The target was a thioredoxin family protein from the Terrabacteria group.

Target sequence: MGLFGFGKKKEEKAAAPCACGEDAPQMKAEPCGCGGARQVKVLGAGCKKCHELNENAQAAIAELGLEAELEYITDMDRVMGYGAMSLPALVVDGKVVSAGMVLTPAEVAAYLR

Starting nanobody: QVQLQESGGGLVQAGGSLRVSCAASGRTSSINIMAWFRQAPGKEREFLAAMNPGGRAVYGDSVRGRFTISRDYAKNSVDLQLDGLRPEDTAVYYCAAFTVRRSGGTMRLSAYWGQGTQVTVSS

Co-folded model of the target and the binder:
């Protein structure tokens, strides 16, 4: 643990990819990391609270009238890879924005604006 | 693809009630959430209500307590009962369907919109 914040890039892979920056040599067409749809993930162990957050995320996406990709992840190896310290957790565009809480649809919507 | 057709709009007196309906056709098995929005001239589109496949509803703050969403899963339709109507409820009411396409553990949510139905509330 000692070098946790010290080399947080070289271990896994470079820094988290900058997610398709507009200036990436992406053949132009699309901005890096965007593709036009929001990326939302719900991390959970399959419990009632985790399922509720997943449903609340779907409702938030609908409330905002958005297109989005939503993934409900329960594989604990994958869950741990995001670094969330408590469940359920919400990941928006690659960042854990909430952990250990069941956000209401309105609260999720605030993170998606 | 999904096509949506609203109906049931019209002219109603303040304090009255109206029921707007939306029927979906096409690839309806992919529909997850059905929802209602409205837009008055010069205003942004406003969320009114949505219902998921399990029957759970969410309402916008401005209409909570006055409007009721219901959904018929066999007919792929969604209705909005508009009670206690006021002149400021005058708008075009739009149905939306949010479809899901699954690939592995990921859902892609896409929105389809109807053409709208006019609701006019006179004082």

All structures and binding outcomes described here were computed predictions, not measurements.

Round 1 made the binder substitutions I33V, N52S and T106N. I33 had rested against target Q58 and A62, N52 had grazed target E55, and T106 had touched target E69 and hydrogen-bonded to E71. The variant ranked far lower than the starting baseline. It could not be placed reliably on the target, so no contacts explained the drop.

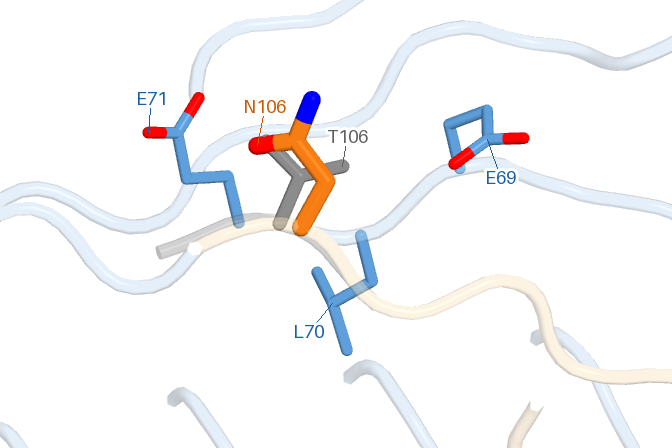
T106N beside target E69, L70 and E71, with the old side chain gray, the new one orange and target residues blue. Throughout, dashed lines are the polar contacts of just the one model drawn; a bond that most other predictions lack is treated as absent in the text.

Round 2 tried I33Y, F98T and M107L. I33 had touched target Q58 and A62, and F98 target A62 and G65. M107 had lain against target Q58 and L70, pairing with the L70 backbone. The result was inferior by the score. Its pose was uncertain; enlarging one side chain and shrinking another may have spoiled the fit around target A62.

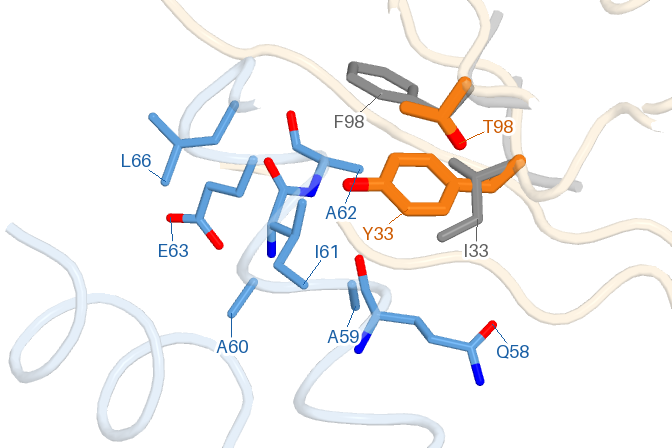
I33Y and F98T overlaid on the baseline pose, near target Q58 and A62.

Round 3 combined R56Y and G105E. R56 had formed a salt bridge with target E55 and a hydrogen bond with target N56, while G105 had skimmed target L70, E71 and Y72. This design ranked far lower. No dependable pose emerged, possibly because it lost a charge pair and brought an acid near target E71.

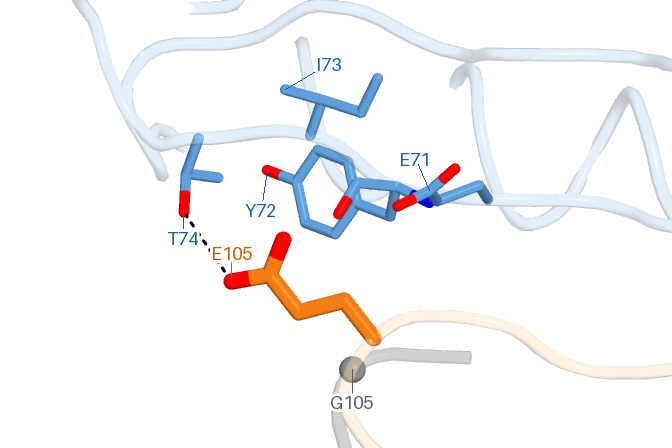
G105E near target E71, Y72, I73 and T74.

Round 4 paired N32D with G105S. N32 had hydrogen-bonded to target Q58, and G105 had lightly touched the target strand at L70 to Y72. By the score, the pair was far inferior. The binding position was unresolved. Aspartate lacks asparagine's side-chain hydrogen-bond donor and serine is less flexible than glycine, so either change could have mattered.

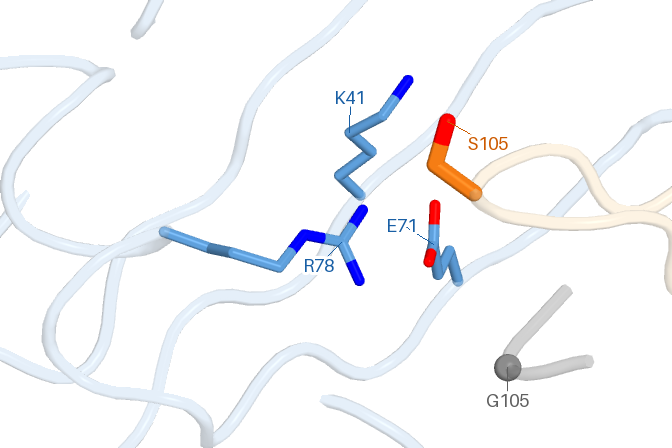
G105S overlaid on the baseline pose, with target K41, E71 and R78.

Round 5 introduced F98H and S110R in CDR3. F98 had covered target A62 and G65, and S110 had only just reached target E67. The variant ranked higher and became the baseline. H98 kept the contact with target A62, R110 lay against target E67, and binder A111 gained a backbone hydrogen bond to that glutamate. A long, positive side chain plausibly suited this acidic spot, although neither substitution was tested alone.

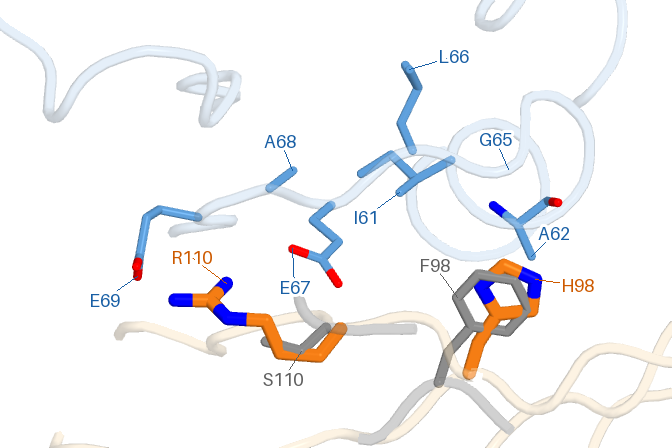
F98H and S110R with target A62, G65 and E67.

Round 6 made G105R and T106E. In the new baseline, both old residues sat by the target strand, with T106 brushing target E69, L70 and E71. The design ranked far lower. It had no trustworthy pose; E106 may have been repelled by the target glutamates, or R105 may have lacked room.

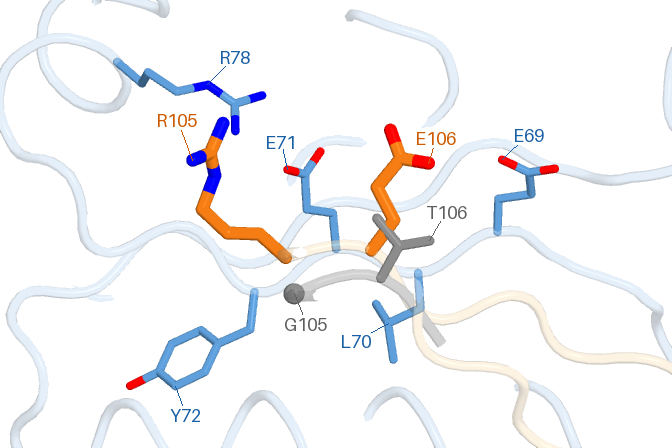
G105R and T106E near target E69, E71 and Y72.

Round 7 tested T99L and L109F. T99 had made no lasting target contact, whereas L109 had nestled against target I61 and L70 and paired with the backbone of target A68. The outcome was far inferior by the score. With no reliable pose, crowding of that hydrophobic patch by phenylalanine was only a possible explanation.

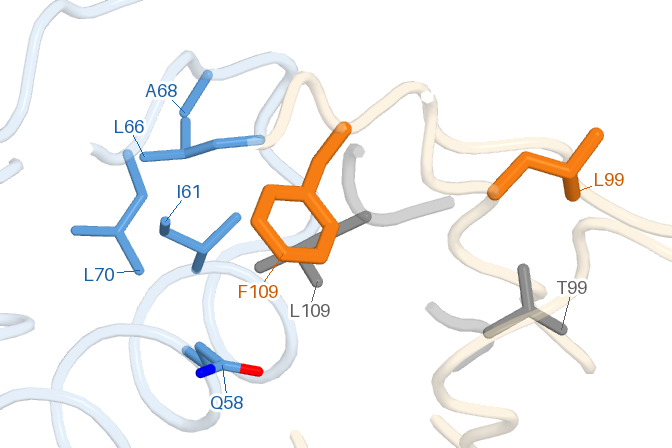
T99L and L109F with target I61, A68 and L70.

Round 8 brought S30G and A111V. S30 had no regular partner on the target, and A111 had its backbone hydrogen bond to target E67. The variant was superior by the score, and both substitutions were carried forward. G30 remained without steady contact, while V111 kept the bond and added packing against target E67. The larger aliphatic side chain seemed the likelier contributor.

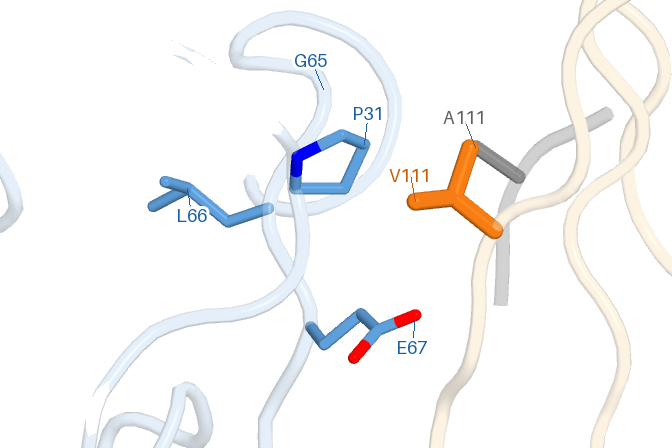
A111V beside target G65, L66 and E67.

Round 9 introduced three aromatics: I33F, T106Y and L109Y. I33 had contacted target A62, T106 target E69, and L109 target I61, L70 and the A68 backbone. This set ranked far lower. The new residues kept those partners and Y106 also reached target E71, but the pose shifted. Binder N32 lost its hydrogen bond to target Q58, and binder M107 its packing against target Q58 and L70. The combined bulk probably displaced neighbouring contacts.

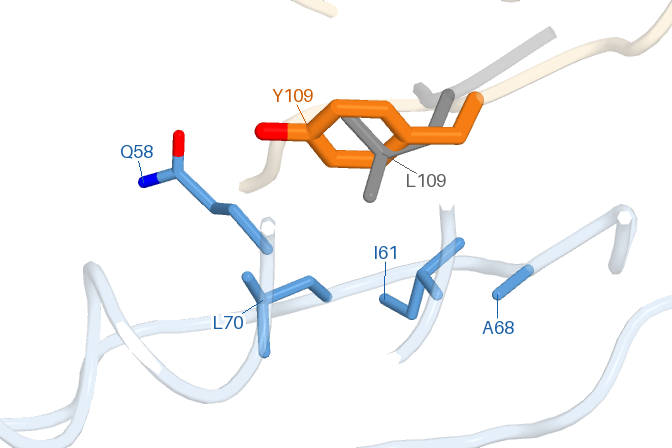
L109Y among target Q58, I61, A68 and L70.

Round 10 combined N32Y, M107L and L109F. N32 had hydrogen-bonded to target Q58, while M107 and L109 had paired with the target strand and together covered target Q58, I61 and L70. The score placed the variant far lower. No convincing pose was found, perhaps because a polar contact and two hydrophobic anchors were reshaped at once.

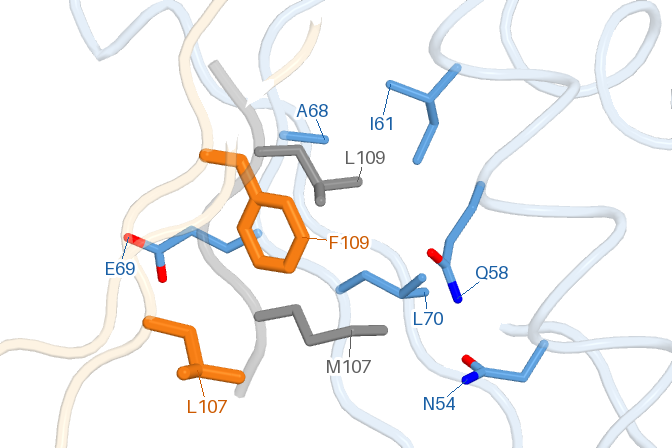
M107L and L109F overlaid on the baseline pose, near target Q58, I61 and L70.

Round 11 tried R110K and the reversion V111A. Both old residues had leaned on target E67, and V111 had also made a backbone hydrogen bond to it. The design was inferior by the score. K110 still touched target E67 and binder I33 gained contact with target A59, but A111 kept only the hydrogen bond. This fitted a benefit from valine's packing, though lysine could also have contributed to the loss.

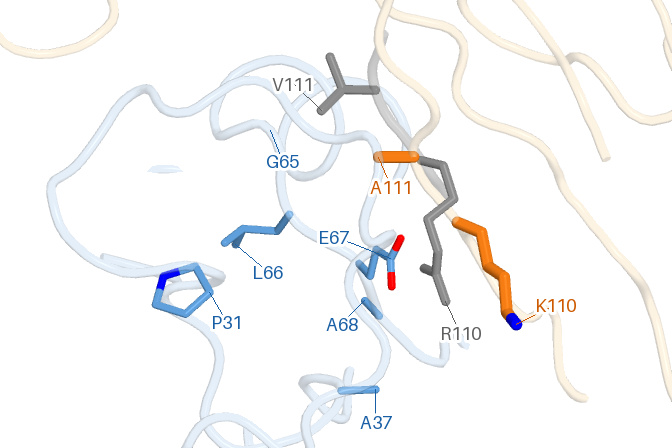
R110K and V111A around target L66, E67 and A68.

Round 12 made H98F, V100T and G105V. In this baseline, H98 had touched target A62 and G65 and hydrogen-bonded to the A62 backbone. V100 had grazed target Q58, and G105 target L70 to Y72. The variant ranked lower. F98 retained the packing without the bond, T100 had no steady contact, and V105 met target E71 while binder M107 lost its packing against target L70. Either lost interaction might have accounted for the decline.

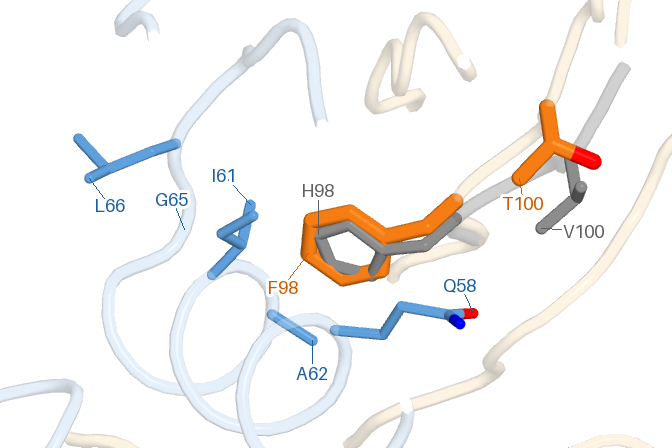
H98F and V100T near target Q58, A62 and G65.

Round 13 tested G105Q, R110K and V111T. G105 had skirted target L70 to Y72, and R110 and V111 had both engaged target E67. The combination was far inferior by the score. Its placement was too uncertain for contacts to explain the result.

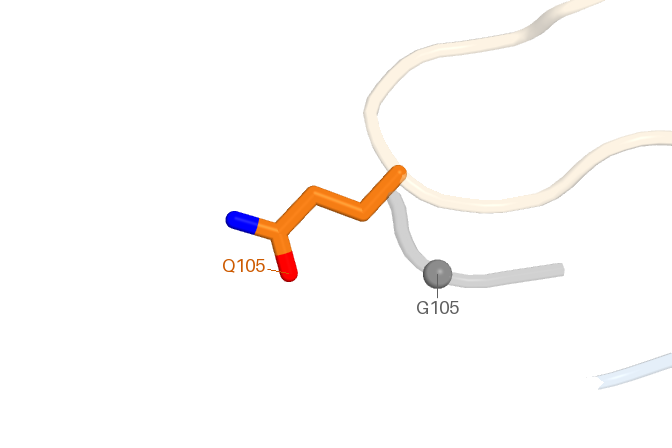
G105Q overlaid on the baseline pose, with no target residue close enough to be drawn.

Round 14 combined R56L, V58N and T106Y. Binder R56 had hydrogen-bonded to target N56, binder V58 had brushed target E63, and T106 had rested on target E69. The design ranked higher and became the baseline. L56 made no steady contact, and binder N58 lightly touched target A59, E63 and P105. Y106 both packed against and hydrogen-bonded to target E69, while binder G105 gained a backbone pairing with target Y72. Longer strand pairing plausibly helped, although no substitution was isolated. T106Y had also appeared in round 9, suggesting that the loss there depended on its companions.

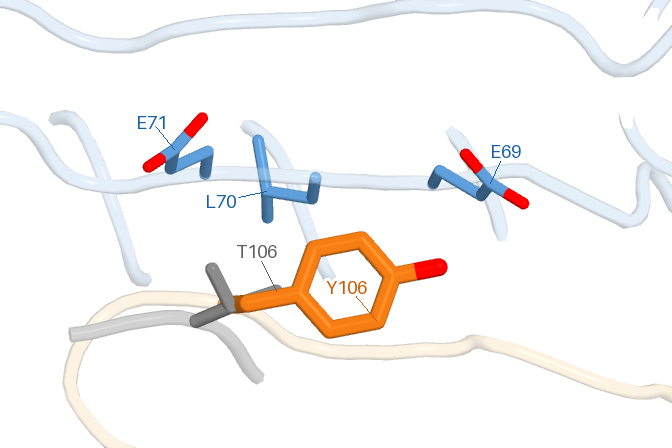
T106Y beside target E69, L70 and E71.

Round 15 made Y106T, M107L and L109F. Y106 had held target E69, M107 target L70, and L109 target I61, L70 and the A68 backbone. The variant ranked far lower. T106 touched target E69 and E71 without a hydrogen bond. L107 and F109 preserved their predecessors' packing and backbone bonds, and F109 added target Q58. The lost bond may have mattered, but the contacts did not readily explain so large a drop.

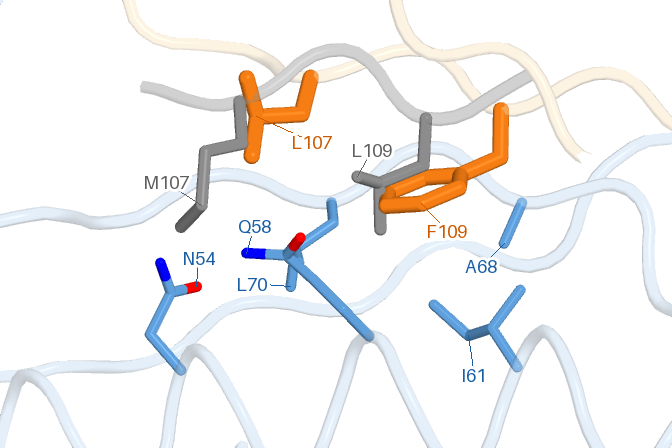
M107L and L109F with target Q58, I61, A68 and L70.

Round 16 tried N58G, G105I and M107G. Binder N58 had skimmed target A59, E63 and P105. G105 and M107 had paired with the backbones of target Y72 and L70, respectively, with M107 also packing against the latter. The result was far inferior by the score. No reliable pose remained; adding bulk at 105 and removing it at 107 may have undone the strand pairing.

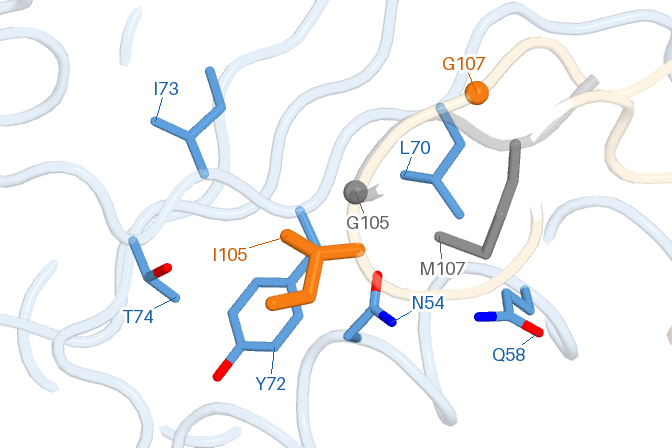
G105I and M107G near target Q58, L70 and Y72.

The best design came from round 14 and ranked far higher than the start, with a confidently predicted interface. It carried S30G, R56L, V58N, F98H, T106Y, S110R and A111V.

Final sequence: QVQLQESGGGLVQAGGSLRVSCAASGRTSGINIMAWFRQAPGKEREFLAAMNPGGLANYGDSVRGRFTISRDYAKNSVDLQLDGLRPEDTAVYYCAAHTVRRSGGYMRLRVYWGQGTQVTVSS

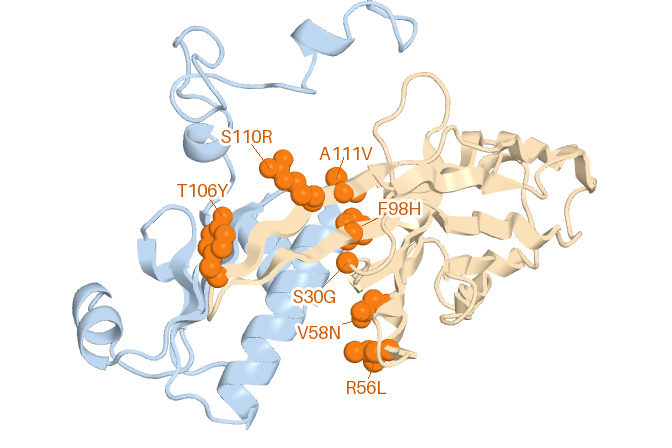
The whole final complex, with the target pale blue, the binder pale orange and side chains that differ from the start as orange spheres.

Overall, the predictions favored a CDR3 running along the target's E67 to Y72 stretch, held by backbone hydrogen bonds from binder positions 105, 107, 109 and 111. The preferred binder had glycine at 105, a hydrogen-bonding tyrosine at 106 for target E69, and nonaromatic hydrophobic residues, M107 and L109, over target L70 and I61. Positive R110 and aliphatic V111 met target E67. Along the target helix, the predictions favored polar N32 for target Q58, and I33 with hydrogen-bonding H98 at target A62. The binder's unchanged framework residues F37, R45, F47 and W113 covered target E63 to G65.

The predictions disfavored every variant with a side chain at binder position 105, an aromatic at 109, or a replacement for N32, I33 or M107. Each of those changes came with others, so these cautions rested on recurring patterns rather than isolated effects.